The surface this binder covers is made of helices and loops from three stretches of a bacterial RiboL-PSP-HEPN domain-containing protein: its N-terminal region, a helix further along, and its C-terminal tail. Hydrophobic and charged side chains lie side by side here.

Target sequence: MFINLLKFMPSRSVQAFRDNIVDVDRLIVSHAQLRDGSPGKKGLGHITRSGIVMLCAAWELYLELICVEAAKYFCLKCQSPDQLPIRVQKELSKMAKESKHELKPLEFAGNGWKNVFITHVEDLCNTINTPKAGPINELFNRSIGLELISDSWSCGKDQINNFVSIRGDIAHRGRHADYIKISLLQDYRALIYNATIETDNTVSEYLALKTPGKHKPWRVTS

Starting minibinder, 84 residues: MDVDEFMDRAFAQSADEAAELIASGRLDLDSPDDLRAFRDRQVARTQREAAAAFTDPDDKAGVEWQIETMRENLIHYIKRVANR

Computed backbone of the complex, before any changes:
């Protein structure tokens, strides 16, 4: 029924995440079809491992996109950089003070601080190498001032860290990472999807608290 | 009415209208042009109603952002729900 499902609109970043996990869902379906259509045949681990890699890539991209989306919301709602979270103010101030470009402070003039801020967030996103809880918490704190985003994850940060470690094991061991069964992919798909929704809702609540007007920019339930 | 309540109602209205048009065969889920035309009508109506409903600058900025979020999400949402 449309009415009950339309109470909330997610971020643009969650919508991109949903699009990016379509192939994970297709791999899960393909695994089931190939298993059922090939009596006695084994060796579907390439599908399972590919699913883990794709899911991790979707998770990493979501985290980067939501930080940029949140920064753009700050740029919409704030008239000057002194309305940004104090950690973000410190990050931008440090950039101006420590730049070798002597005219760097002039780039902040007028609305110029908005472009500097967005570029700063994009640069921070480019430095993330492993989307474990520690680096994620640092990214969100430095980019938008949100501390301990990992506290929003009902699964706990250890489960996220384990998932990312499994992706790393695939990269190191290749086909010899043979412990990765289809049920593990299905479990992590659900786990990461839930963590994405929880992150999205927490960011929306944070933006409402930290911007004029106190409005949530988006809402999501599933 | 606050911005959140306004947008919840606007989105629900769009969803109800989409359901009616799909059921009557007047909105073709396989036609990108039909979906875009429907989306644009919903956004335009919501923009007009928001302009009449809100005068505070913070409310105006907030509802403008949420209308753009609706523009980005409405087609995806309709397709996802209609698969079931």
């Amino acid at each position: 029924m449309f009415i009950n499902l339309l109470k909330f609109m997610p971020s643009r970043s969650v919508q991109a995440f949903r699009d990016n996990i379509v192939d994970v869902d297709r791999l899960i379906v393909s695994h089931a079809q190939l298993r059922d259509g090939s009596p006695g045949k084994k060796g579907l681990g390439h599908i399972t491992r590919s699913g883990i890699v794709m899911l991790c890539a979707a998770w990493e991209l979501y985290l980067e996109l939501i930080c940029v989306e949140a920064a753009k919301y700050f740029c919409l709602k704030c008239q000057s950089p002194d309305q940004l979270p104090i950690r973000v103010q410190k990050e931008l101030s440090k950039m101006a003070k420590e730049s070798k470009h002597e005219l760097k402070p002039l780039e902040f003039a007028g609305n110029g601080w908005k472009n500097v801020f967005i570029t700063h967030v994009e640069d921070l996103c480019n430095t993330i190498n492993t989307p474990k809880a520690g680096p994620i918490n640092e990214l969100f704190n430095r980019s938008i001032g949100l501390e301990l985003i990992s506290d929003s994850w009902s699964c706990g940060k250890d489960q996220i860290n384990n998932f990312v470690s499994i992706r790393g094991d695939i990269a190191h061991r290749g086909r010899h990472a043979d412990y990765i069964k289809i049920s593990l992919l299905q479990d992590y798909r659900a786990l990461i999807y839930n963590a994405t929704i929880e992150t999205d809702n927490t960011v929306s609540e944070y933006l409402a608290l930290k911007t004029p007007g106190k409005h949530k920019p988006w809402r999501v339930t599933s | 009415m606050d911005v959140d309540e306004f947008m919840d109602r606007a989105f629900a209205q769009s969803a109800d209208e989409a359901a009616e048009l799909i059921a009557s065969g007047r909105l073709d889920l396989d036609s990108p042009d039909d979906l875009r035309a429907f989306r644009d009508r919903q956004v335009a109506r919501t923009q007009r109603e928001a302009a009449a409903a809100f005068t505070d600058p913070d409310d105006k900025a907030g509802v403008e952002w949420q209308i753009e979020t609706m523009r980005e999400n409405l087609i995806h949402y309709i397709k996802r729900v209609a698969n079931r």

Binder helix 1 meets target F2, L6, M9, H215 and R219. Helix 3 runs from target K77 and L76 past R12 and Q15 to L5, while helix 2 stays out of the interface. All structures and effects on binding described here come from computation, and none is measured.

How does the starting design respond to D4Q/R80Q?

Result: Predicted affinity rises. In helix 1, Q4 still rests against target R219 but gives up the aspartate's salt bridge. In helix 3, Q80 loses a hydrogen bond to the target S222 backbone, but also removes a positive charge beside target R18. Relief of that repulsion may explain the gain, though neither replacement is tested alone. This candidate becomes the current lead.

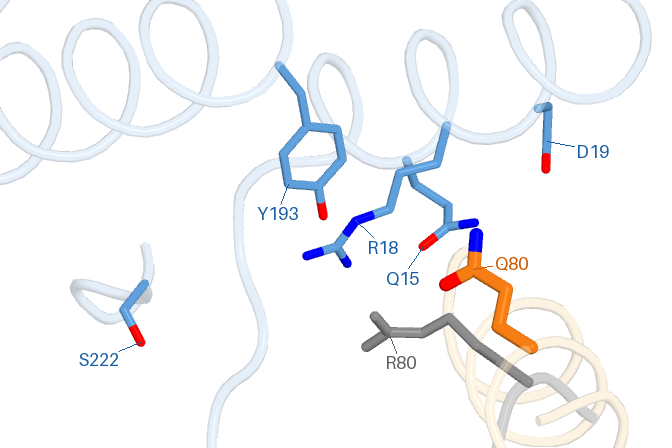
R80Q near target Q15, R18, D19 and S222, with the old side chain gray, the new one orange and target residues blue. Throughout, dashed lines are the polar contacts of just the one model drawn; the text follows the consensus of the predictions, so the two can differ.

What happens with W65L/M70F, both in helix 3?

Result: The pair is strongly disfavored by the calculation, which finds no reliable bound arrangement. In the current lead, W65 lies against target E69, K72, Y73, L76 and P217, and M70 touches target M9. Leucine may be too small for that broad site, or phenylalanine too rigid beside M9.

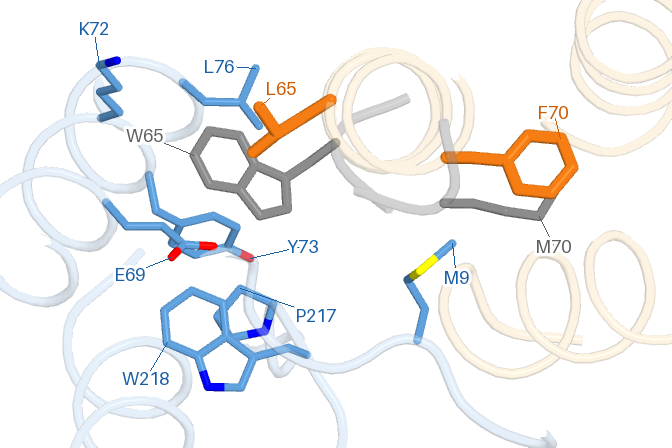
W65L/M70F with target M9, Y73, L76, P217 and their neighbors.

Where does Q4D/H76R take the design?

Result: Predicted affinity falls. Binder D4 recovers its salt bridge to target R219, but R76 trades the histidine's hydrogen bond to target D19 for one to Q15, and binder M70 leaves target M9. A restored salt bridge does not guarantee a better interface overall, and both replacements are dropped.

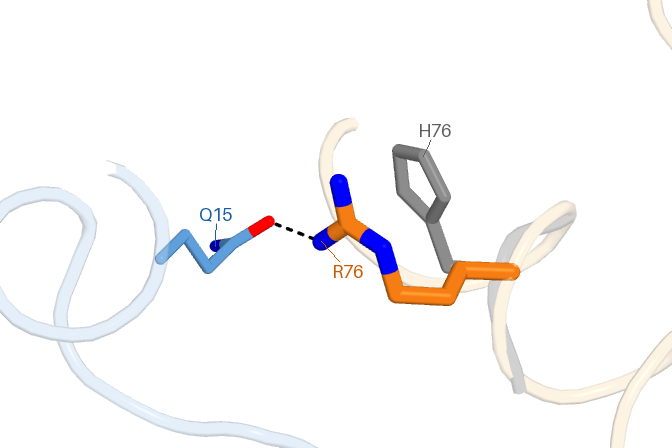
H76R beside target Q15, with the old binder laid onto the new pose.

And if two side chains grow, as in A19L/Y77W?

Result: This is expected to hurt, so the current lead stands. Binder A19 touches target F2, whereas leucine finds no lasting partner. At binder position 77, the ring's contact moves from target L6 to L5, and binder N73 gains a hydrogen bond to target Q15. The extra bulk may fit poorly, at either position.

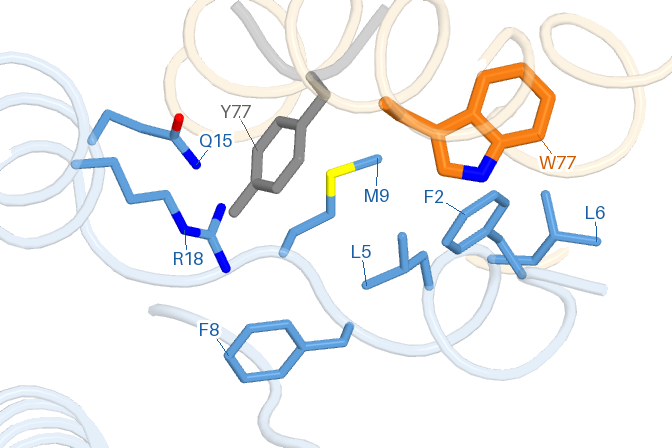
Y77W among target residues including F2, L5, L6 and M9.

What does G62S do within helix 3?

Result: Predicted affinity rises sharply. Glycine only grazes target K77, while serine settles against target H215. Elsewhere, binder F11 gains target K7 and F8, and binder Y77 hydrogen-bonds to the target L6 backbone. This single replacement earns the credit, plausibly by filling a small gap and steadying the helix, and it is carried forward.

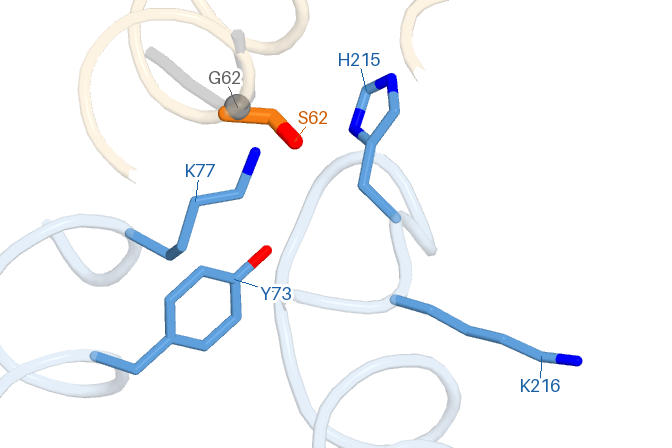
G62S with target Y73, K77, H215 and K216.

How does helix 1 take D8L/A12P?

Result: The calculation heavily disfavors this candidate. Binder L8 touches target K7 and P12 touches target L6, but the salt bridge from D8 to target R219 is gone. Binder V3 also loses target H215, and F11 loses target K7 and F8. Proline cannot donate a backbone hydrogen bond, so a distorted helix may compound the lost charge pair.

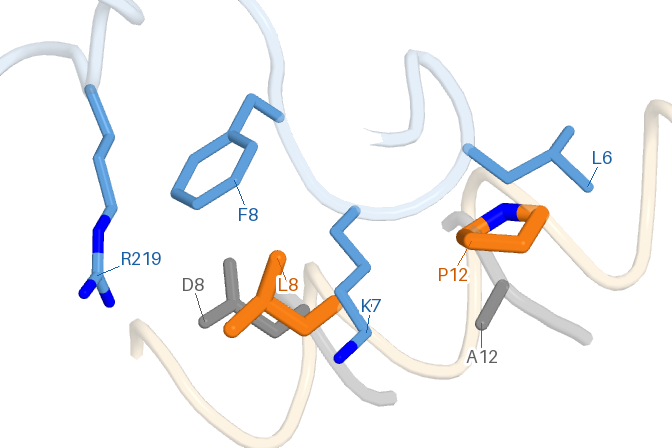
D8L/A12P with target L6, K7, F8 and R219.

What comes of redistributing the aromatic rings through M7F/W65F/Y77T?

Result: The set is expected to help. Binder F7 reaches target M9, where methionine had no stable contact. Binder F65 keeps target R12, Y73, L76 and P217 and adds W218, while losing E69, K72 and a backbone hydrogen bond to R12. Binder T77 leaves target L5 and L6 and only brushes Q15.

Binder Q4 and D8 gain hydrogen bonds to the target backbone at W218 and M9, respectively, although other contacts lapse, including binder Q66's bond to target K216. Helix 1 may be better seated, but the credit cannot be divided. All three replacements enter the current lead.

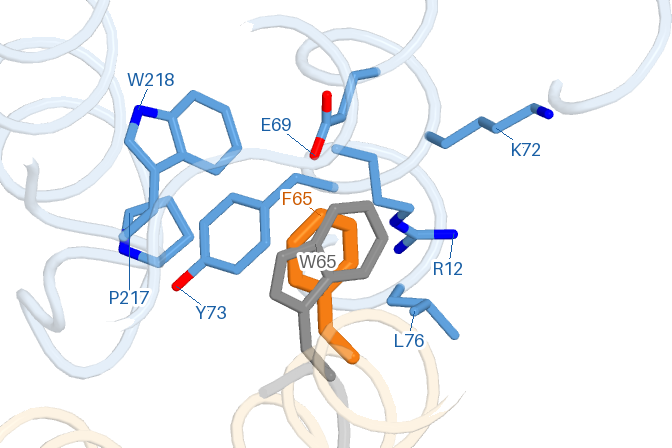
W65F with target residues including R12, Y73, L76, P217 and W218.

Does T46V, in helix 2, make a difference?

Result: It is disfavored by the calculation, and threonine stays. Neither side chain holds a consistent contact with the target, so the contacts do not explain this outcome.

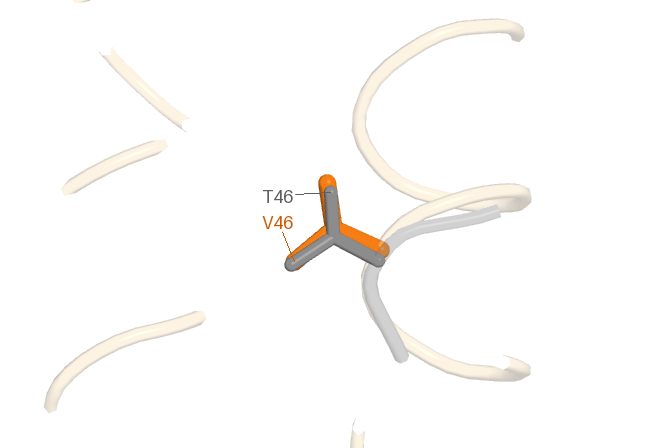
T46V, with no target residue close enough to draw.

What should we expect from F11A/D59H/Q80I?

Result: Predicted affinity falls steeply, and the binder can no longer be placed with confidence. In the current lead, F11 covers target M9 and P10, D59 hydrogen-bonds to target H215, and Q80 lightly touches target Q15, R18 and D19. Losing the ring or the hydrogen bond seems the likelier cause, but none of the three is isolated.

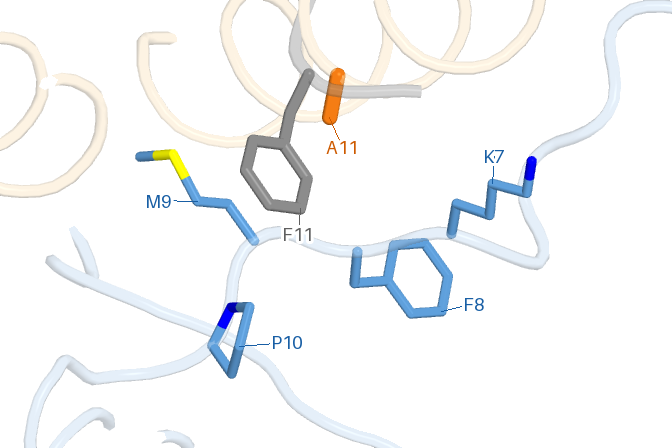
F11A near target K7, F8, M9 and P10, with the candidate laid onto the earlier design's pose.

How does F7I/A15D/V81E fare?

Result: It is expected to hurt considerably. Binder I7 loses the ring's contact with target M9. The binder shifts, with D15 meeting target I3, N4 and L5, and E81 meeting target I3 and F8. The hydrogen bonds from binder Q4 and D8 to the target backbone disappear. The new contacts put carboxylates against a largely hydrophobic stretch, where shedding water is probably costly.

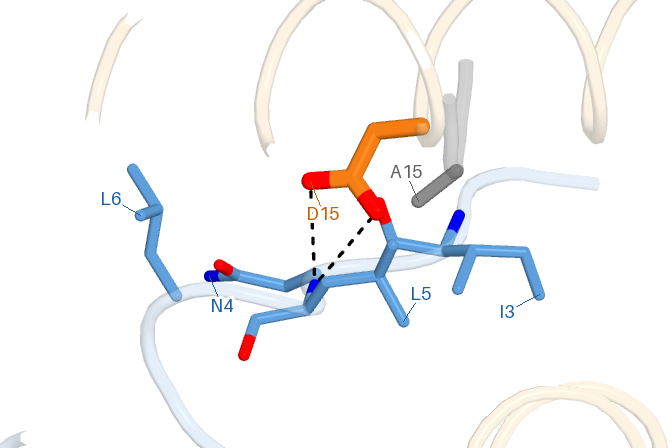
A15D beside target I3, N4, L5 and L6, with the old binder laid onto the new pose.

What if E72R reverses a charge on helix 3?

Result: The reversal is strongly disfavored by the calculation, and no dependable complex emerges. Binder E72 lies against target R12 and forms a salt bridge with it. Arginine would turn that attraction into repulsion, a likely explanation since nothing else is replaced.

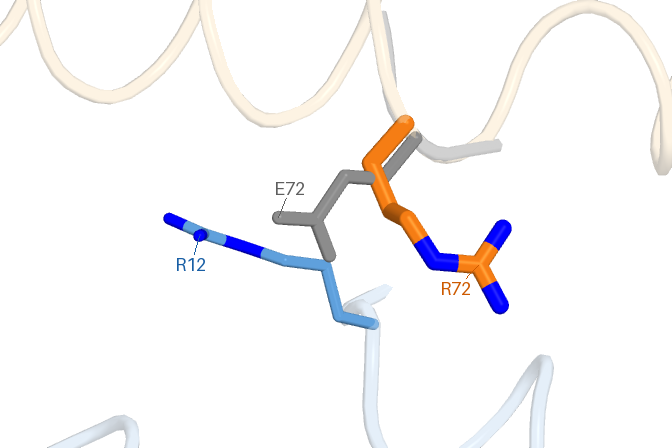
E72R beside target R12, with the candidate laid onto the earlier design's pose.

What follows from adding two methyl groups with A61V?

Result: Predicted affinity falls a long way. Alanine just skims target L76 and K77, and valine makes fuller contact with L76. However, binder E64 loses target L76, D58 loses target P212, and F65 loses target R12. The branched side chain may wedge this end of helix 3 away, and valine also suits helices less well than alanine.

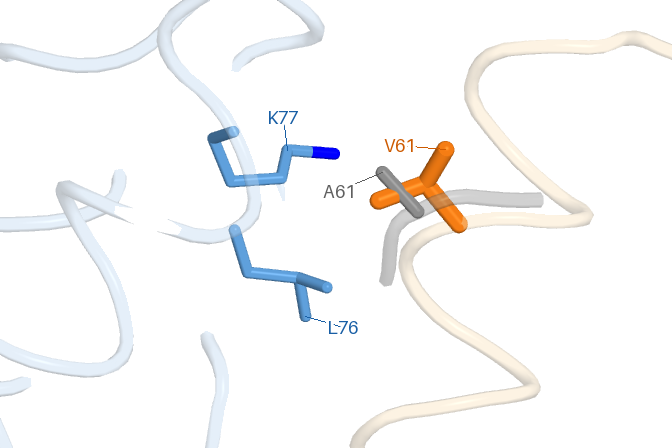
A61V beside target L76 and K77.

How does M70W/H76S compare with the current lead?

Result: The calculation disfavors it by a wide margin. Binder W70 still touches target M9, while S76 keeps target Q15 but loses D19. The binder shifts, gaining some contacts through V3 and F11, yet F7 leaves target M9, D8 leaves target F8, and Q4 loses its bond to target W218. Tryptophan may crowd the space around M9, though this pair alone cannot establish that.

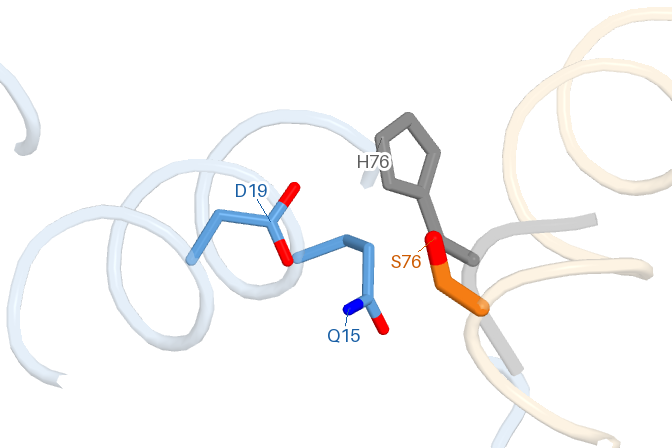
H76S with target Q15 and D19.

What about lengthening an acid in helix 2 with D34E?

Result: Predicted affinity is essentially unchanged. Neither residue has a lasting target contact, and the charge is conserved, which fits a neutral outcome. The current lead keeps D34.

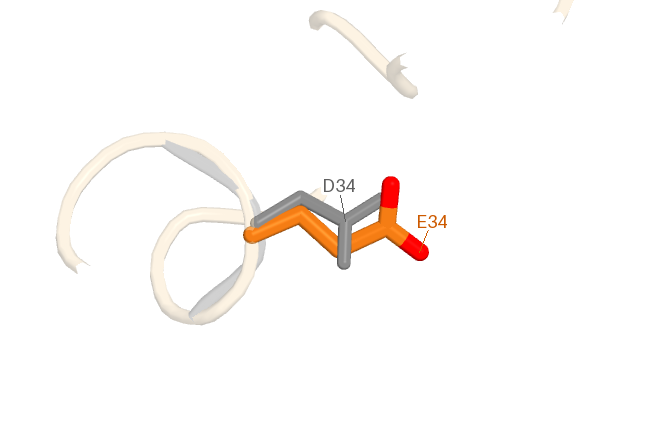
D34E, with no target residue near enough to show.

Which way does E5D/H76S go?

Result: This pair is favored by the calculation and is carried forward. Binder D5 forms a salt bridge with target R219, where the longer glutamate had no steady partner. Binder S76 exchanges the histidine's hydrogen bond to target D19 for one to Q15. Binder A12 and A15 now touch target L6, and the F65 backbone bonds to target R12. Serine is thus acceptable in this setting, which points toward M70W as the earlier trouble without showing that H76S helps by itself.

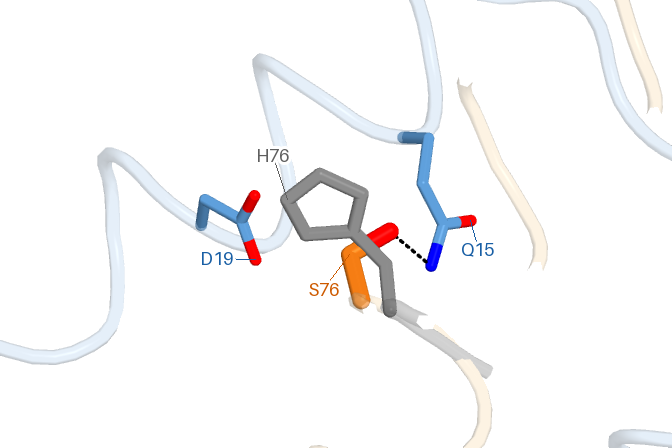
H76S next to target Q15 and D19.

What is the effect of D5N/D59S/N73Y?

Result: These replacements are expected to hurt badly, leaving no trustworthy placement of the binder. They alter three polar links: binder D5 to target R219, D59 to target H215, and N73 to the target backbone at P10 and S11. Asparagine lacks the charge, serine has less reach, and tyrosine may not fit so near the backbone. Any of these could contribute.

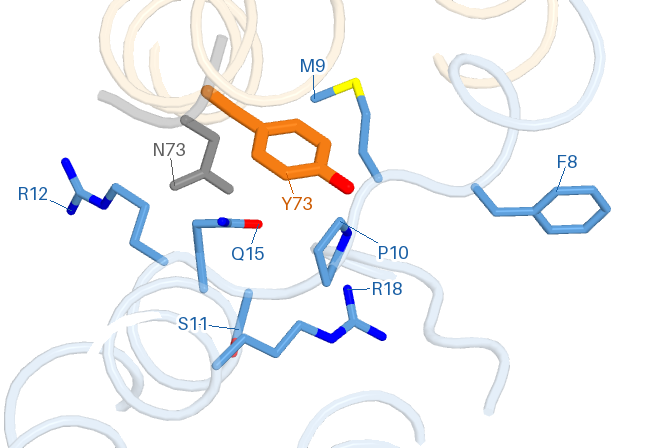
N73Y with target residues including P10, S11, R12 and Q15.

The best design overall carries D4Q/E5D/M7F/G62S/W65F/H76S/Y77T/R80Q. Its predicted affinity is far above that of the start, and its interface is modelled with confidence.

Final sequence: MDVQDFFDRAFAQSADEAAELIASGRLDLDSPDDLRAFRDRQVARTQREAAAAFTDPDDKASVEFQIETMRENLISTIKQVANR

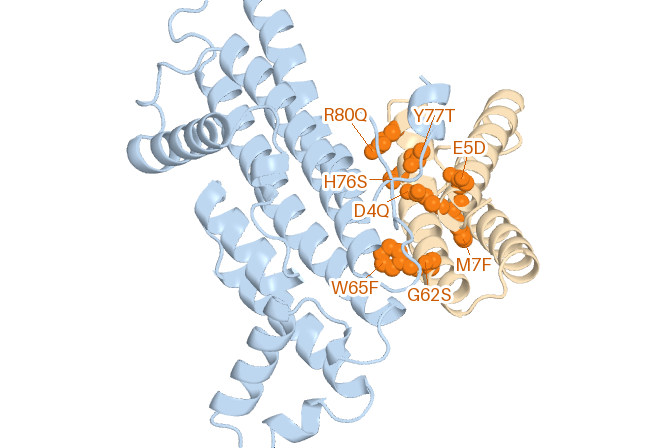
The whole final complex, with the target pale blue, the binder pale orange and side chains that differ from the start as orange spheres.

So what does this target want from a binder? The predictions favor a hydrophobic center, with binder F7, F11 and M70 around target M9, and an aromatic ring at binder position 65 against target Y73, L76, P217 and W218. They favor acids facing the arginines: binder E72 at target R12, and D5 and D8 at target R219. Near target H215, L76 and K77, they favor compact binder side chains, namely D59, A61 and S62. Further along helix 3, neutral polar groups fit, with binder N73 bonding to the target backbone and S76, T77 and Q80 to target Q15.

The clearest interface evidence concerns binder A61, S62 and E72, each tested alone, while the other preferences rest on combined replacements and modelled contacts. The predictions argue against a positive charge facing target R12 and a branched side chain at binder position 61. More tentatively, they discourage a positive charge beside target R18, proline within helix 1, large rings at binder position 70, and acids against the target's hydrophobic N-terminus.